Side chains at an antibody interface with a DUF7344 protein

The surface this antibody covers is a patch of loop, helix and strand where acidic side chains and arginines lie alongside small, less polar residues. It belongs to a DUF7344 domain-containing protein from Halogeometricum.

Target sequence: MFETLADATPRRVLLALTDDAPVTVRTLARRVEPDSRVSSTRTVLRHQHLPKLERHGFVWWDRADGTVGRGSRWSDVRSILDAIEYPAERTVPA

Starting antibody Fv: VH: QVQLVQSGAEVKKPGASVKVSCKASGYTVDDRAIHWVRQAPGQGLEWMGYIFFDDGTTKYNEKFKGKATMTSDTSASTAYMELSSLRSDDTAVYYCARLDPGSPEALAYWGQGTTVTVSS VL: DIVMTQSPSTLSASVGDRVTITCKASQSIGTKLAWYQQKPGKAPKLLISDASTLQSGVPSRFSGSGSGTEFTLTISSLQPDDFATYFCQQSTSGRYTFGQGTKLEIK

This is the structural model for those sequences.
């Protein structure tokens, strides 16, 4: 589980799906790596990151139509992301 | 605000085809999907599939593959659904609907529905 | 396909009553469950997303709960405007299925 999320790219995928889901793999590639070639990012997503995230239940990925959404274990994703990454700033009541 | 406005009611004979339109307004065009849902008289809701405006990517409920064809015209902010080889059991209200990011994977915005009646 | 089963099919109740409608999924869907209200001749209206998140503008007497395979919609004090048909909907794997509906009638 945590091995899958150690790479920044899988974390960015999960964060992007927090904002909007489902999306196409093309749209996901643009959002996850906006400064990279979409074709390169799509290839890495399809061959490396999406299979791993799907195996853990964090996303569903329809290879036939090229769509990605939140998986059956999505309720676990937010707490897992928080456990790996400390918020840059704590909100303190005035 | 977001509005989905559908084309008017249609009466068709068996074997004909029909094309229903859904015009989106009140938001910046983006890559969000337009969903199609049907409701036969006195029956529940059936999800037919969706189409993304940006690149035309579709997903169909298997029941409607070969029956329904979804297309889009991004410049007109309009999604279309064509039903072919109409039968009497295609008589239904056909809705278009859209997600809201704040309510992910739930259909927050609905068109008014288009009644398609197939009778001999 | 994931089958969504609602109960009861029809519910008779009086203004002021607390009513509960249940929805069962044929397999676990986590919290990927929405509730809709539909009145005759109208499009469905989203009430609740993600099992329990109330849609903006929906009265607080509506609430949702559940996860996995069993979900409930509760109306804490029924109002005249609440007589309608209610549908649950799952969205797992990007494929949507609706329950068959529960018609809420005035007693």
């Amino acid at each position: 589980m945590f091995e899958t999320l150690a790479d920044a790219t899988p974390r960015r995928v999960l964060l992007a799906l927090t904002d909007d889901a489902p999306v196409t793999v093309r749209t996901l590639a643009r959002r996850v790596e906006p400064d990279s070639r979409v074709s390169s990012t799509r290839t890495v997503l399809r061959h490396q990151h999406l299979p791993k995230l799907e195996r853990h239940g964090f996303v569903w990925w329809d290879r036939a139509d090229g769509t990605v959404g939140r998986g059956s274990r999505w309720s676990d994703v937010r707490s897992i992301l928080d456990a790996i990454e400390y918020p840059a700033e704590r909100t303190v009541p005035a | 605000q977001v509005q989905l406005v559908q084309s008017g009611a249609e009466v068709k004979k068996p074997g004909a085809s029909v094309k229903v339109s859904c015009k989106a307004s009140g938001y910046t065009v983006d890559d969000r999907a337009i969903h199609w849902v049907r409701q036969a008289p006195g029956q529940g809701l059936e999800w037919m599939g969706y189409i993304f405006f940006d690149d035309g990517t579709t997903k169909y409920n298997e029941k409607f593959k070969g029956k329904a064809t979804m297309t889009s015209d991004t410049s007109a902010s309009t999604a279309y659904m064509e039903l072919s080889s109409l039968r009497s059991d295609d008589t239904a209200v056909y809705y278009c609907a859209r997600l809201d990011p704040g309510s992910p994977e739930a259909l927050a915005y609905w068109g008014q529905g288009t009644t398609v009646t197939v009778s001999s | 396909d994931i089958v969504m089963t609602q109960s009861p099919s029809t519910l008779s109740a009086s203004v002021g009553d607390r009513v509960t409608i249940t929805c069962k999924a044929s397999q676990s869907i986590g919290t990927k469950l929405a509730w809709y209200q539909q009145k005759p001749g109208k499009a469905p209206k989203l009430l609740i997303s993600d099992a329990s998140t109330l849609q903006s503008g929906v009265p607080s007497r509506f609430s949702g709960s559940g996860s996995g395979t069993e979900f409930t919609l509760t109306i804490s004090s029924l109002q005249p405007d609440d007589f309608a048909t209610y549908f649950c909907q799952q969205s797992t794997s990007g494929r949507y299925t609706f329950g068959q509906g529960t018609k809420l009638e005035i007693k």

Binder residues carry the prefix VH or VL, and numbering is sequential along each chain, without an antibody numbering scheme. Every structure here, and every verdict on binding drawn from it, is computed rather than measured.

Q: VH L99, in CDR-H3, only grazes target A21 and P22. Should we expect VH L99N to bind better or worse than the starting design?

A: Far better, by prediction, and the swap is kept. The asparagine hydrogen-bonds to target D20, while VH P104 gains contact with target D20 and A21. An amide probably suits this acidic neighbour better than leucine, whose side chain cannot hydrogen-bond.

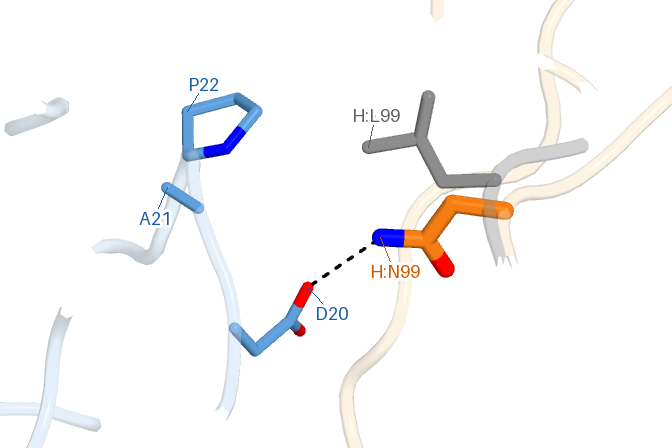
VH L99N beside target D20, A21 and P22, with the old side chain gray, the new one orange and target residues blue. In every panel, a dashed line is a polar contact in that particular model; only those that persist from model to model count as bonds in the text.

Q: VH D54, in CDR-H2, hydrogen-bonds to target T27 and forms a salt bridge with target R30. Does VH D54T make the binder stickier?

A: Yes, it is predicted to be stickier, and this swap also stays. Threonine makes no lasting contact with the target, so the contacts do not explain the gain.

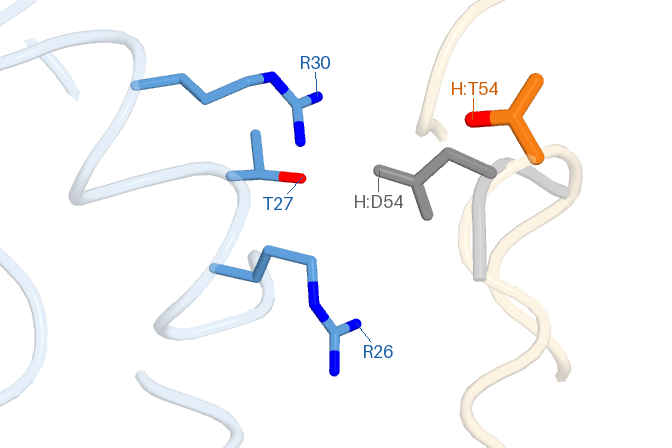
VH D54T with target R26, T27 and R30.

Q: VH K59, in CDR-H2, forms salt bridges with target D62 and D65. How does VH K59L stack up against the best design so far?

A: Far behind in predicted binding, so lysine stays. The variant cannot be placed reliably on the target. Plausibly, leucine leaves those aspartates without a positive partner.

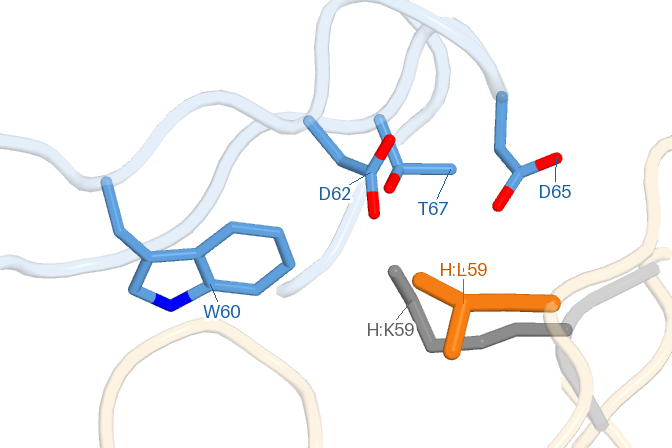
VH K59L with target W60, D62, D65 and T67.

Q: VL S93, in CDR-L3, rests against target W60. Does the antibody bind better with VL S93D?

A: No, predicted binding is about the same, and serine remains. Aspartate only brushes the tryptophan, while VH Y50 and VH K59 gain contacts. Either these changes offset each other or the position matters little.

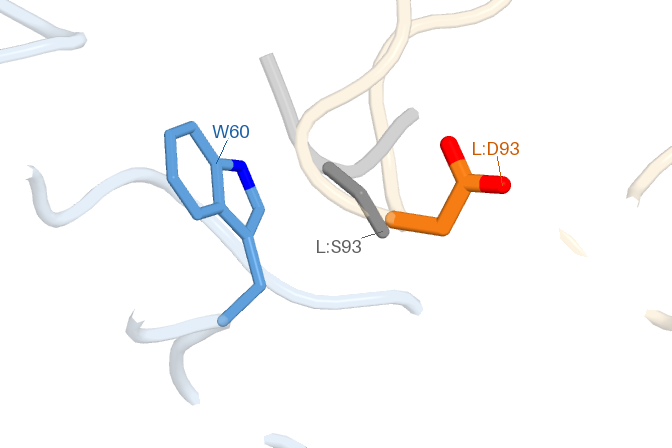
VL S93D with target W60.

Q: VH P104, in CDR-H3, lies against target D20, A21 and R70. Is VH P104R likely to make the binder stickier?

A: No, it is predicted to be far less sticky and is dropped. Arginine hydrogen-bonds to the backbone of target T18 but brings its positive charge against target R70, and VH N99 loses its bond to target D20. Repulsion and the loss of proline's rigidity may both contribute.

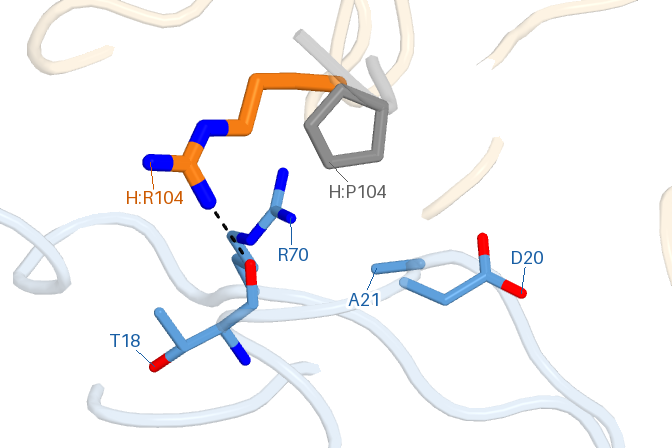
VH P104R with target T18, D20, A21 and R70.

Q: VH E105, also in CDR-H3, sits against target R70. Would VH E105Q bind better or worse than the best design so far?

A: Worse; predicted binding drops steeply, so glutamate stays. The new residue hydrogen-bonds to the backbone at target A21 and R70, but VH P104 leaves target D20 and VL K32 loses its bond to target R70. Negative charge near that arginine seems to matter more than added hydrogen bonds.

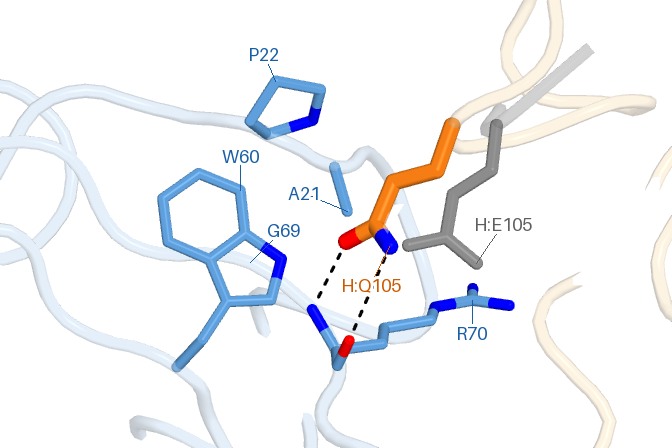
VH E105Q with target A21, G69 and R70.

Q: VH Y50, in CDR-H2, leans on target P22. Does VH Y50W make the binder stickier?

A: No, it is modelled as less sticky, and tyrosine remains. Tryptophan keeps that contact and also reaches target T67. The contacts offer no clear reason for the loss, though the larger ring may fit less comfortably.

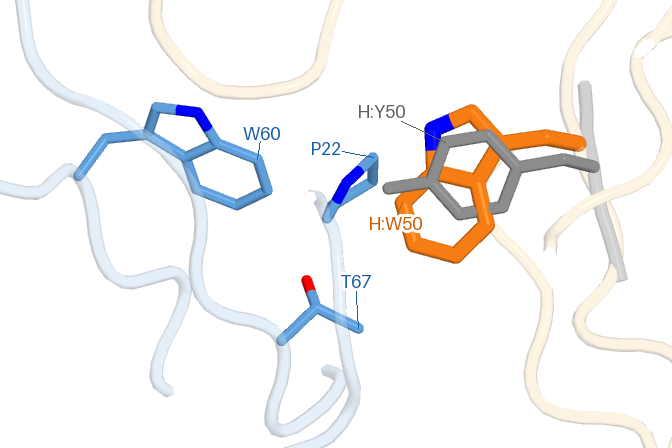
VH Y50W with target P22, W60 and T67.

Q: VL Y96, in CDR-L3, just skims target P22. How does VL Y96V compare with the best design so far?

A: It falls far behind in computed binding and is set aside. Valine has no stable target contact, and VL K32 no longer rests against target R70. Perhaps the tyrosine supports the neighbouring loops, a role its light touch on the target would not reveal.

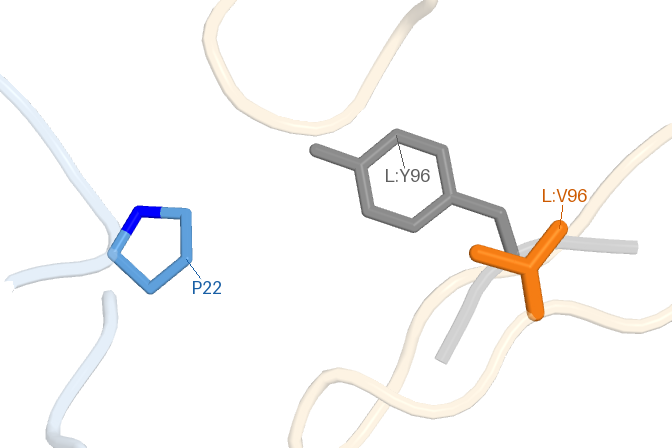
VL Y96V with target P22.

Q: This step returns to VH P104, lying against target D20, A21 and R70. Does the antibody bind better with VH P104T?

A: No, the prediction is far worse, so proline stays. Threonine makes only glancing contact with target A21 and R70, and VH E105 slips off that arginine. Since threonine is uncharged, the loss suggests that proline's shape and stiffness matter in themselves.

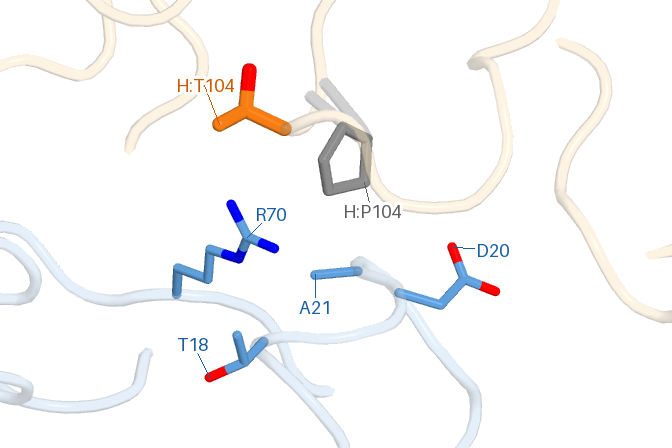
VH P104T with target T18, D20, A21 and R70.

Q: VH F52, in CDR-H2, covers target P22, V23, T24 and T67. Is VH F52Y likely to make the binder stickier?

A: No, it is expected to be far less sticky and is not kept. No dependable bound arrangement emerges, so we cannot read new contacts. The added hydroxyl may lack room or a partner in this patch.

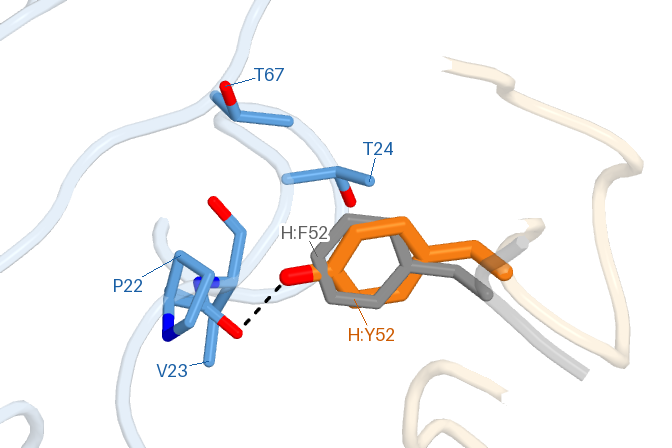
VH F52Y with target P22, V23, T24 and T67.

Q: Take the same phenylalanine, over the same target residues. Would VH F52M bind better or worse than the best design so far?

A: Neither; predicted binding is about the same, and phenylalanine remains. Methionine retains contact only with target P22. A flexible nonpolar side chain apparently suffices, even though it covers less of the patch.

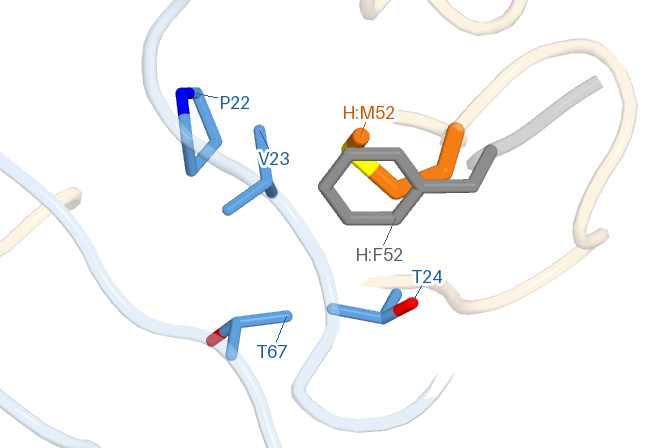
VH F52M with target P22, V23, T24 and T67.

Q: Consider an amide in place of the proline that meets target D20, A21 and R70. Does VH P104N make the binder stickier?

A: No, it is computed to be far less sticky and is discarded. Asparagine touches and hydrogen-bonds to target R70 but gives up target D20 and A21, and VH N99 loses its bond to target D20. Again, proline probably holds a loop shape that its neighbours depend on.

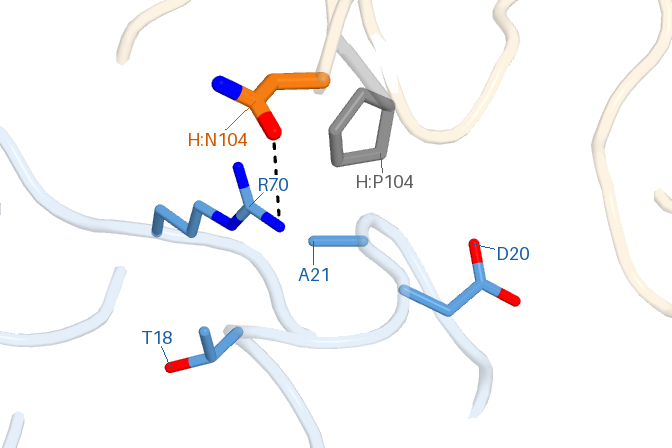
VH P104N with target T18, D20, A21 and R70.

Q: VL K32, in CDR-L1, lies along target R70 and hydrogen-bonds to its backbone. How does VL K32D stack up against the best design so far?

A: Behind it in predicted binding, so lysine stays. Aspartate finds no steady partner on the target. Although opposite in charge to the arginine, it is probably too short, and it cannot donate a hydrogen bond to a backbone carbonyl.

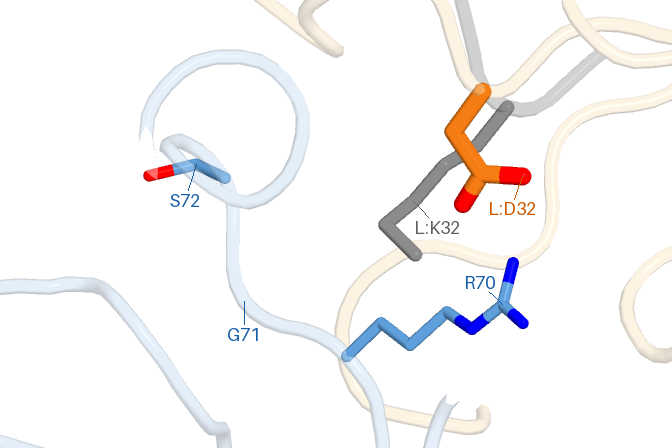
VL K32D with target R70, G71 and S72.

Q: Return to VH K59 and its salt bridges with target D62 and D65. Does the antibody bind better with VH K59H?

A: No, modelled binding is worse, and lysine is retained. Histidine touches target D62 and hydrogen-bonds to target D65, but the salt bridges are gone. Being polar yet mostly neutral, it may replace part of what lysine offers, which would fit a milder loss than with leucine.

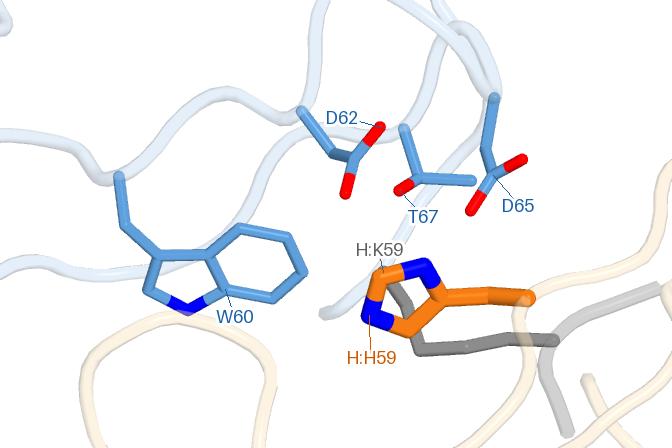
VH K59H with target W60, D62, D65 and T67.

Q: VH T57, in CDR-H2, rests on target T24. Is VH T57V likely to make the binder stickier?

A: Yes, it is predicted to be stickier, and the swap is carried forward. Valine keeps that contact and adds target D65. With a methyl replacing the hydroxyl, it has nearly the same shape and probably costs less to remove from water.

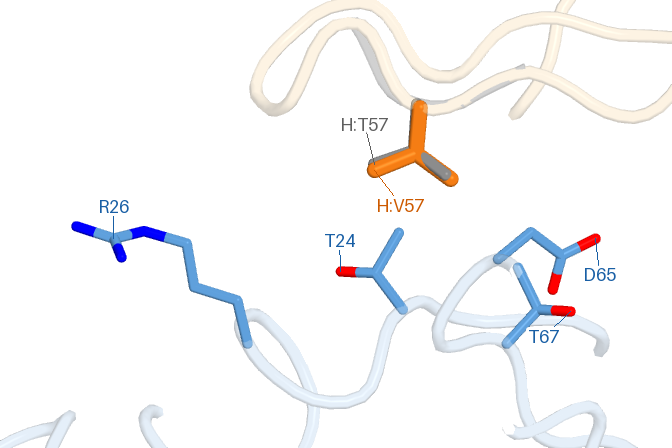
VH T57V with target T24, R26, D65 and T67.

Q: With VH V57 in place, VH P104 touches target D20 and R70. Would VH P104R now bind better or worse than the best design so far?

A: Far worse, by prediction, so proline stays. Arginine again bonds to the backbone of target T18 and crowds target R70, while VH N99 loses target D20. A new salt bridge between VH E105 and target R70 apparently cannot make up for the disruption.

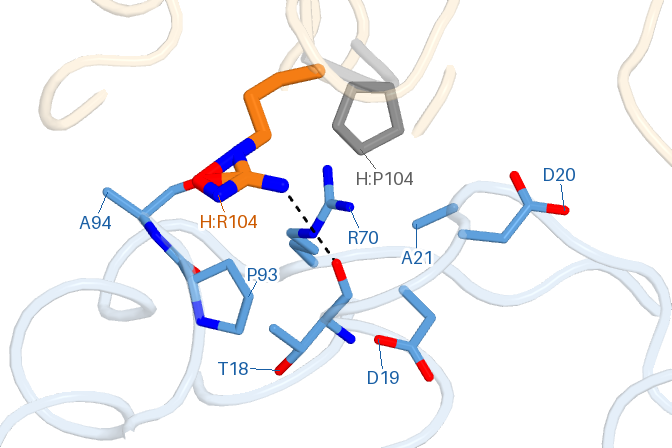
VH P104R with target T18, D19, D20, A21 and R70.

The best design overall combines VH L99N, VH D54T and VH T57V, and is predicted to bind far better than the start, with a confidently modelled interface.

Final sequence: VH: QVQLVQSGAEVKKPGASVKVSCKASGYTVDDRAIHWVRQAPGQGLEWMGYIFFTDGVTKYNEKFKGKATMTSDTSASTAYMELSSLRSDDTAVYYCARNDPGSPEALAYWGQGTTVTVSS VL: DIVMTQSPSTLSASVGDRVTITCKASQSIGTKLAWYQQKPGKAPKLLISDASTLQSGVPSRFSGSGSGTEFTLTISSLQPDDFATYFCQQSTSGRYTFGQGTKLEIK

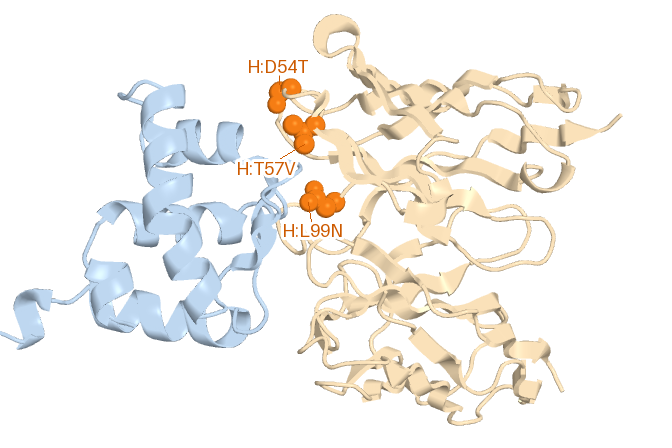
The whole final complex, with the target pale blue, the binder pale orange and side chains that differ from the start as orange spheres.

For this target, the predictions favor a nonpolar centre surrounded by matched polar partners. Around target P22 to T24, they favor tyrosine over tryptophan at VH 50, phenylalanine or methionine at VH 52, and valine at VH 57. Target D20 suits an amide at VH 99, and target D62 and D65 suit a positive lysine at VH 59. Around target R70, the preference is for rigid VH P104, acidic VH E105 and the long hydrogen-bond donor VL K32. VH D31, VH R32 and VH D55 supply further salt bridges, though no step tests them.

The predictions argue against replacing that proline, neutralizing VH 59 or VH 105, adding a hydroxyl to VH F52, or shrinking VL Y96 to valine. They also caution against judging by contacts alone: VH 54 fares better as threonine than as a salt-bridging aspartate, while VL Y96 is worth keeping although it hardly meets the target.